Designing a minibinder for a Rosistilla protein

The target is the nickel uptake substrate-specific transmembrane region from Rosistilla, or possibly one domain of it.

Target sequence: MRNLITTLRLALCSLPLLVGCGQQQFPGEQPVFPIEGVVTVDGKPVENIQIALHPAGDLNAEKPFYPQGFTDAEGNVKVSTYADGDGAPAGDYRVTFVLKEYNLLSRSFTGPNRLSAQYADSAKTPITLSVGPDQSNDLGKLDFESN

Starting binder sequence: QYYEVFREVFKKYPKYSYEERELSDDRFVVIIYDPDGNLLAQIFNRKNGIIAFIPPDPDKDEVDIFELTPDPGEDSEDIAKELLEIALDKLENQ

All structures and binding effects here are computed predictions, and none has been tested experimentally.

1. The first variant changes binder isoleucine 51, which rests on target Phe70, and valine 63, which grazes target Gln50, both to leucine. It ranks lower than the starting design, which remains the parent sequence. The model cannot place this binder reliably, so contacts offer no explanation.

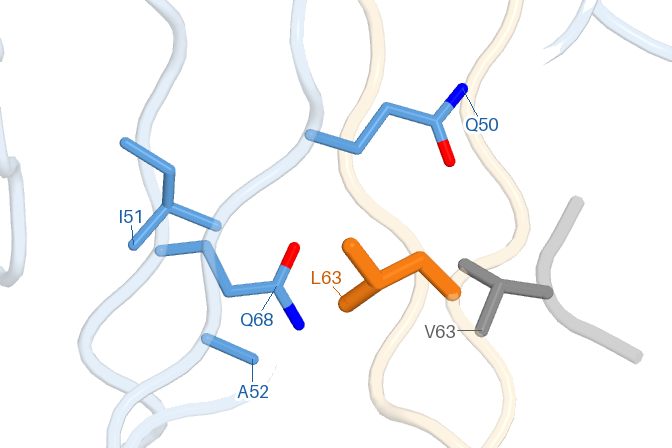
Valine 63 to leucine near target Gln50 and Gln68, with the old side chain gray, the new one orange and target residues blue. The close-ups each come from a single predicted structure, whose polar contacts are dashed; the description keeps to bonds found in a majority of the models.

2. Leucine 39 to glutamine alters a binder loop lying against target Pro64 and Phe65. The mutation is predicted to impair binding. Gln39 keeps Pro64 but loses Phe65, suggesting that a polar amide suits this nonpolar patch less well.

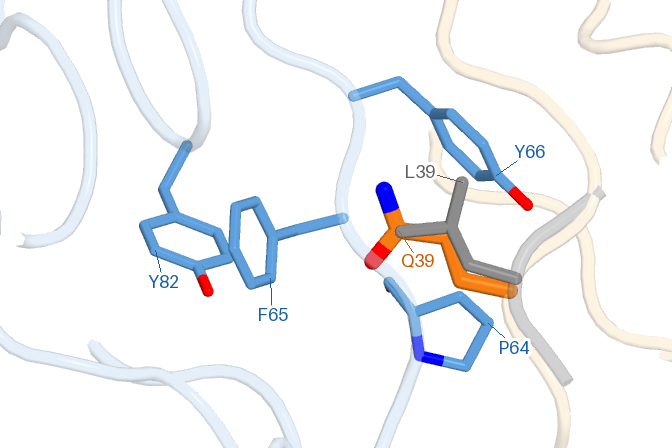
Leucine 39 to glutamine beside target Pro64 and Phe65.

3. Phenylalanine 53 to leucine replaces a ring on the binder's fourth strand that touches target Gln68. The variant ranks worse. Leu53 makes no lasting contact, perhaps because it has too little reach in this setting.

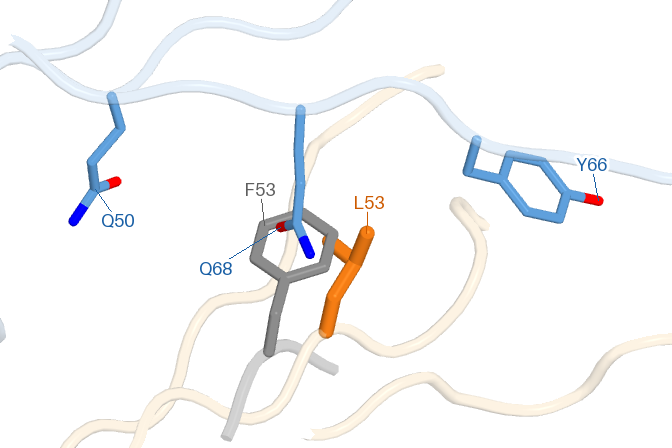
Phenylalanine 53 to leucine near target Tyr66 and Gln68.

4. Arginine 21 to tyrosine changes the binder's first strand, where arginine hydrogen bonds to the target's Gln24 backbone, lies against Phe26 and forms a salt bridge with Glu29. This variant ranks far lower. No reliable binding arrangement emerges, probably because tyrosine cannot reproduce arginine's flexible reach and positive charge.

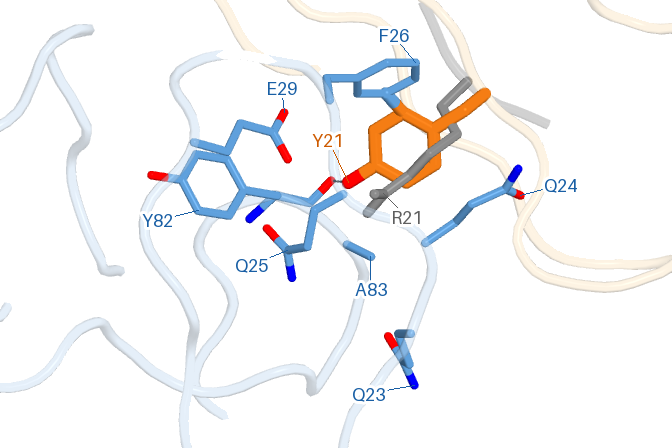
Arginine 21 to tyrosine among target Gln24, Phe26 and Glu29.

5. Phenylalanine 44 to glycine comes with phenylalanine 66 to tyrosine. The first ring meets target Ser80 and Ala83, the second Arg107 and Ser108. The pair greatly underperforms in silico, and its placement is uncertain. Glycine removes packing and tends to destabilize strands, though either mutation could be responsible.

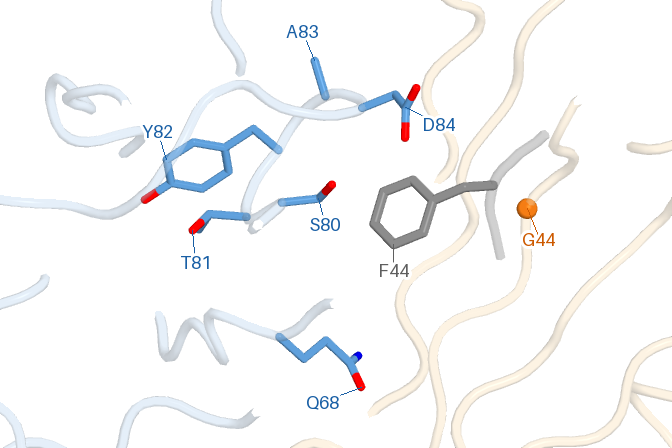
Phenylalanine 44 to glycine opposite target Ser80 and Ala83.

6. Glutamate 67 to methionine sits on the binder's fifth strand, where the backbone hydrogen bonds to target Tyr102. The variant is predicted to improve binding and becomes the parent sequence. Met67 keeps that bond, nestles against target Tyr102 and Phe109, and adds a backbone-to-backbone hydrogen bond with Arg107. A flexible, nonpolar side chain likely suits these aromatic neighbors better than a charged one.

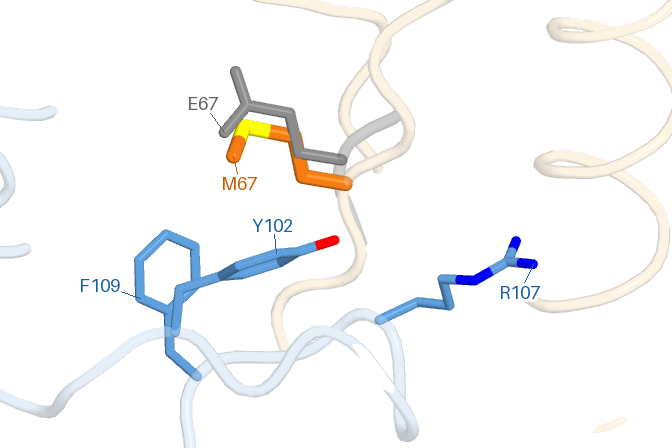
Glutamate 67 to methionine with target Tyr102, Arg107 and Phe109.

7. This variant combines isoleucine 31 to methionine, glutamine 42 to threonine and phenylalanine 44 to asparagine. Binder Ile31 touches target Phe26, Gln42 bonds to the target backbone at Tyr66 and Thr81, and Phe44 meets target Ser80 and Asp84. It ranks far worse, with no dependable placement. Threonine may be too short for those bonds, but its effect is not isolated.

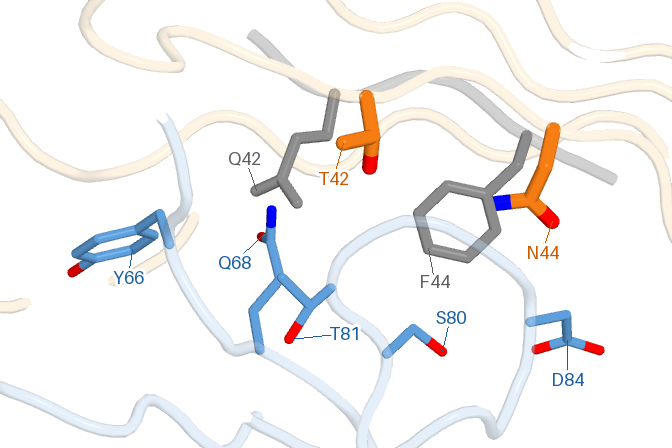
Glutamine 42 to threonine and phenylalanine 44 to asparagine near target Tyr66, Ser80 and Thr81.

8. Binder tyrosine 3 changes to serine, and glutamates 62 and 82 to tyrosine. Tyr3 grazes target Gln24, while the glutamates form salt bridges with target Lys100 and Arg107, respectively. The variant ranks lower. Tyr62 leans on target Val98 and Lys100, but Ser3 and Tyr82 find no steady partner. Losing the charge pairing is a plausible cause.

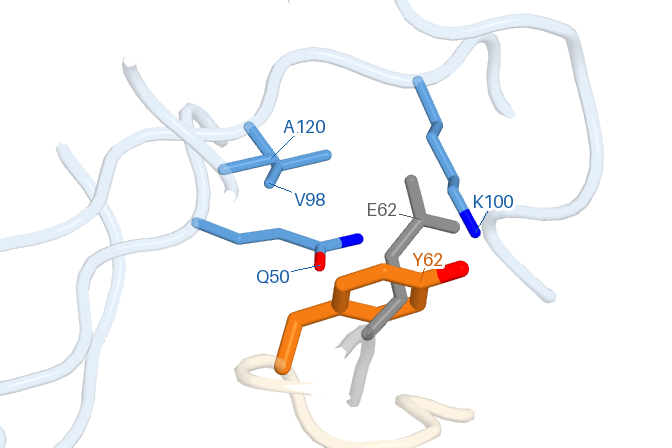
Glutamate 62 to tyrosine beside target Val98 and Lys100.

9. Next come glutamate 19 to lysine, valine 29 to isoleucine and phenylalanine 53 to alanine. On the target, the first touches Phe26 and Pro27, the second Phe26 and Tyr82, and the third Gln68 and Phe70. The set is predicted to impair binding severely. The binder shifts, with Lys19 bonding to the target's Gln25 backbone, Ile29 moving to target Ala83 and Ala53 scarcely reaching Gln68. Lost aromatic packing may outweigh the new bond.

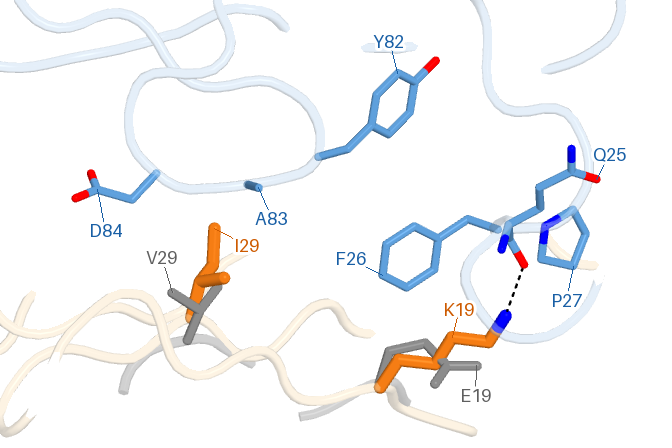
Glutamate 19 to lysine and valine 29 to isoleucine near target Gln25, Phe26 and Ala83.

10. Phenylalanine 53 to leucine is tried in the Met67 parent sequence, where the ring contacts target Gln68 and Phe70. It underperforms in silico. Leu53 keeps only Gln68, and binder Gln42 loses its bond to target Tyr66, so leucine seems to fill this space less well here.

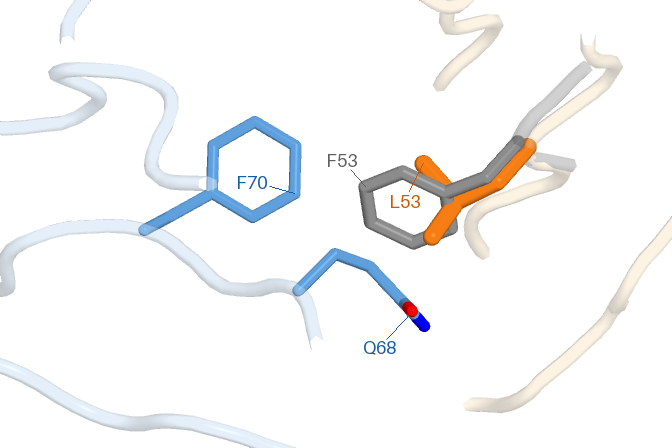
Phenylalanine 53 to leucine facing target Gln68 and Phe70.

11. Valine 29 to phenylalanine joins aspartate 61 to glutamine and isoleucine 65 to valine. Binder Val29 touches target Phe26 and Tyr82, Asp61 sits near the like-charged target Asp121, and Ile65 meets target Gln50, Phe70 and Phe109. The variant ranks higher and becomes the parent sequence. Phe29 additionally reaches target Thr81 and Ala83, Gln61 removes a likely repulsion, and Val65 gains a backbone hydrogen bond with target Phe109. Any of these could contribute.

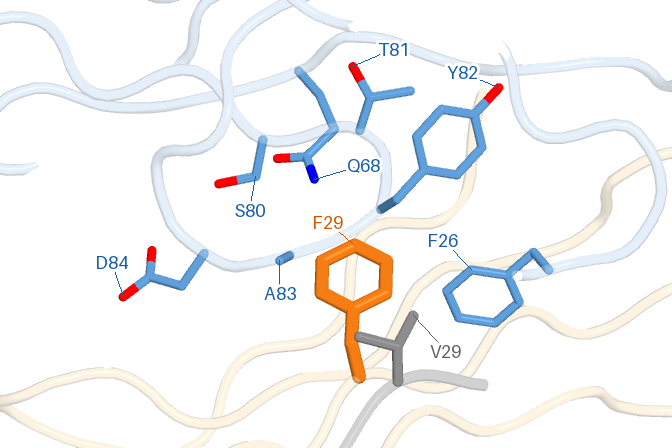
Valine 29 to phenylalanine among target Phe26, Thr81, Tyr82 and Ala83.

12. The mutations are glutamate 20 to arginine, leucine 23 to isoleucine and leucine 68 to phenylalanine. Glu20 skims target Phe26, while the leucines rest on target Ala83 and Arg107, respectively. This variant ranks worse. Phe68 retains Arg107, but Ile23 hardly reaches Ala83, and binder Phe29 and Ile31 both lose target Phe26. Looser packing around that ring may explain the drop.

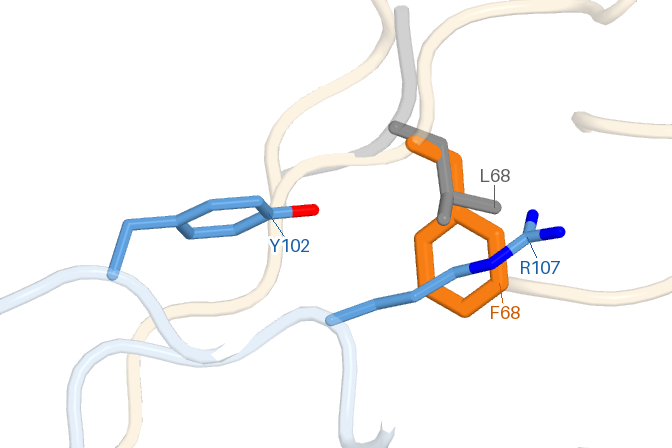
Leucine 68 to phenylalanine near target Tyr102 and Arg107.

13. Leucine 39 to valine is paired with phenylalanine 44 to histidine. Leu39 spans target Pro64, Phe65 and Tyr66, and Phe44 touches target Asp84. The pair is predicted to impair binding. The binder moves, leaving Val39 against target Phe26 and Phe65 and His44 just brushing target Phe70. Both replacements offer less nonpolar surface, which may loosen the fit.

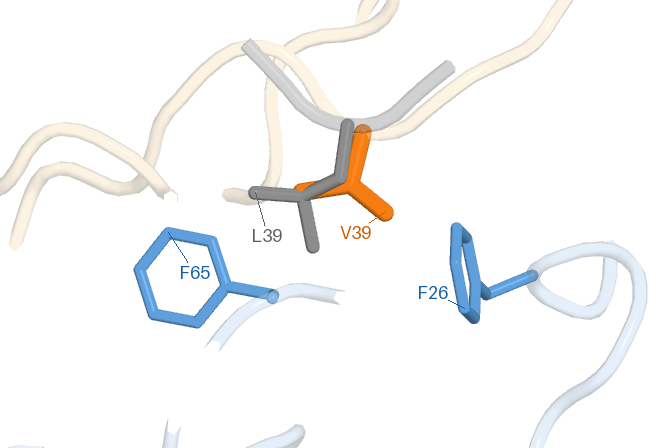
Leucine 39 to valine with target Phe26 and Phe65.

14. This variant takes glutamate 19 to glutamine, phenylalanine 44 to isoleucine and phenylalanine 66 to alanine. Glu19 lies on target Phe26 and Pro27, and the rings on target Asp84 and Ser108, respectively. It ranks much lower. In the shifted complex, Gln19 meets target Gln24 and Phe26, Ile44 makes only glancing contact and Ala66 has no stable partner. The rings may help hold the binder's orientation.

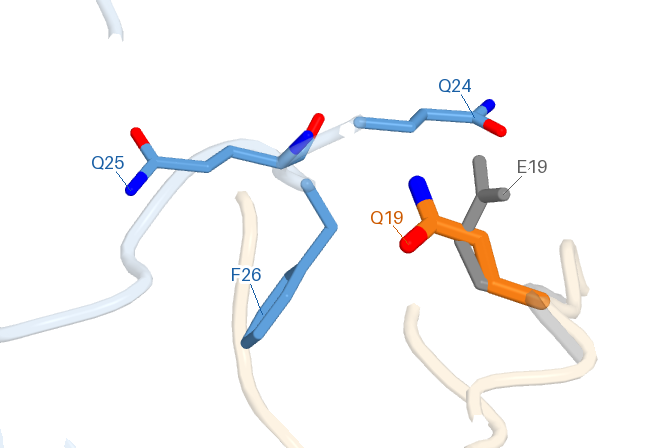
Glutamate 19 to glutamine beside target Gln24, Gln25 and Phe26.

15. Asparagine 38 to tyrosine, phenylalanine 53 to leucine and isoleucine 86 to methionine come together. Asn38 grazes target Pro64, Phe53 contacts target Gln68 and Gly69, and Ile86, on the binder's second helix, grazes target Arg107. The variant outperforms the parent sequence in silico and replaces it. Tyr38 stays peripheral, Met86 settles against Arg107, and Leu53 now reaches target Tyr66, Gln68 and Phe70. Binder Gln42 also gains a hydrogen bond to Gln68. Since Leu53 alone ranks lower in earlier parents, the other changes probably accommodate it or offset its cost.

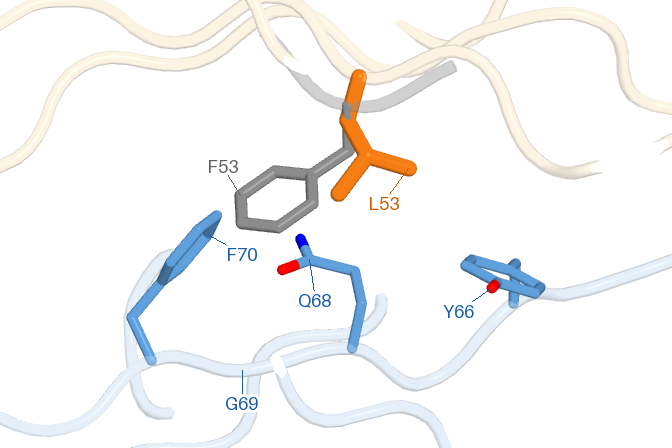
Phenylalanine 53 to leucine among target Tyr66, Gln68, Gly69 and Phe70.

16. Glutamate 19 to alanine accompanies aspartate 59 to glycine. Glu19 touches target Phe26 and Pro27, while Asp59, in a binder loop, has no steady contact. The variant ranks better and becomes the parent sequence. Ala19 keeps Phe26, Gly59 remains unengaged, and binder Phe29, Tyr33 and Tyr38 pick up target Ser80, Pro27 and Glu62, respectively. A smaller residue 19 may let neighbors settle in, though added loop flexibility could also matter.

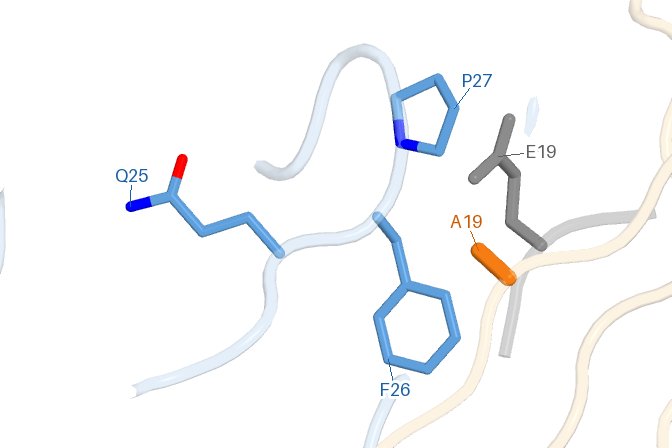
Glutamate 19 to alanine next to target Phe26 and Pro27.

17. This variant changes glutamate 20 to leucine, arginine 21 to valine and leucine 53 to tyrosine. Glu20 only brushes target Gln24 and Phe26, Arg21 engages target Gln24, Phe26, Glu29 and Tyr82, and Leu53 covers target Tyr66, Gln68 and Phe70. It ranks far worse and cannot be placed with confidence. Losing Arg21 is a likely cause, given variant 4, although the other mutations may contribute.

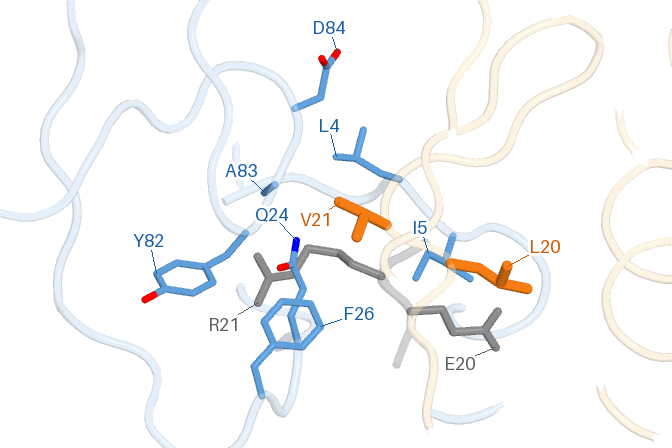
Arginine 21 to valine and glutamate 20 to leucine near target Gln24, Phe26 and Tyr82.

18. Glutamine 42 to arginine comes with phenylalanine 66 to tryptophan. Gln42 hydrogen bonds to target Gln68 and the backbone of Tyr66 and Thr81, while Phe66 rests on target Ser108. The pair is predicted to impair binding sharply. Arg42 keeps those bonds and adds one to target Ser80, but Trp66 loses contact, and the binder shifts so that its Ala19 and Arg21 leave target Phe26. The extra bulk may displace more than the added bond repays.

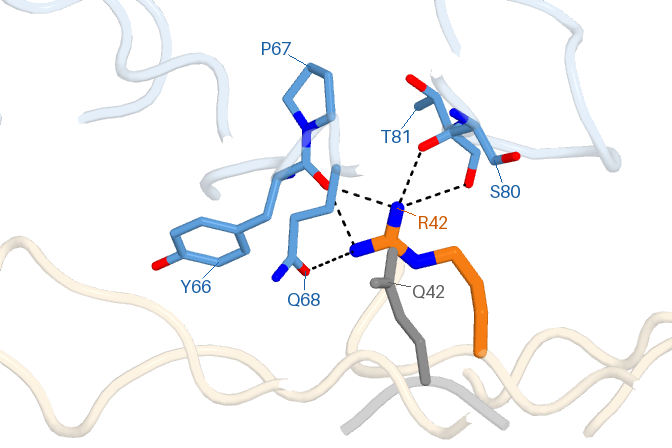
Glutamine 42 to arginine among target Tyr66, Gln68, Ser80 and Thr81.

The best design overall is variant 16, which ranks far higher than the start and has a confidently predicted interface. Its new residues are Ala19, Phe29, Tyr38, Leu53, Gly59, Gln61, Val65, Met67 and Met86.

Final binder sequence: QYYEVFREVFKKYPKYSYAERELSDDRFFVIIYDPDGYLLAQIFNRKNGIIALIPPDPGKQEVDVFMLTPDPGEDSEDIAKELLEMALDKLENQ

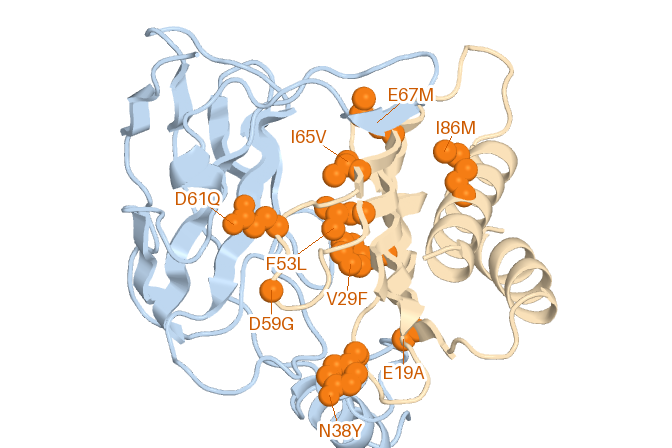
The final complex, with the target pale blue, the binder pale orange and side chains that differ from the start as orange spheres.

The predictions favor a binder whose strands cover the target's aromatic residues, with polar anchors among them. Around target Phe26 and Tyr82, that means arginine at binder position 21, paired with target Glu29, and nonpolar packing from Phe29 and Ile31, with room for a small residue at 19. In the middle, they favor leucine at 39, glutamine at 42 for hydrogen bonds, phenylalanine at 44 and a hydrophobic residue at 53 whose best size depends on its surroundings.

Near target Tyr102, Arg107 and Phe109, the favored binder makes backbone bonds through positions 65 and 67, with methionine at 67 the one gain traced to a single mutation. It also has Phe66 against target Ser108, glutamates at 62 and 82 for salt bridges, and a neutral residue at 61 beside target Asp121.

The models argue against replacing binder Arg21 or making position 39 polar. Changes at 42, 44 and 66 also look risky, although they appear only in combinations. Above all, the predictions disfavor trading established packing across the interface for an extra local bond.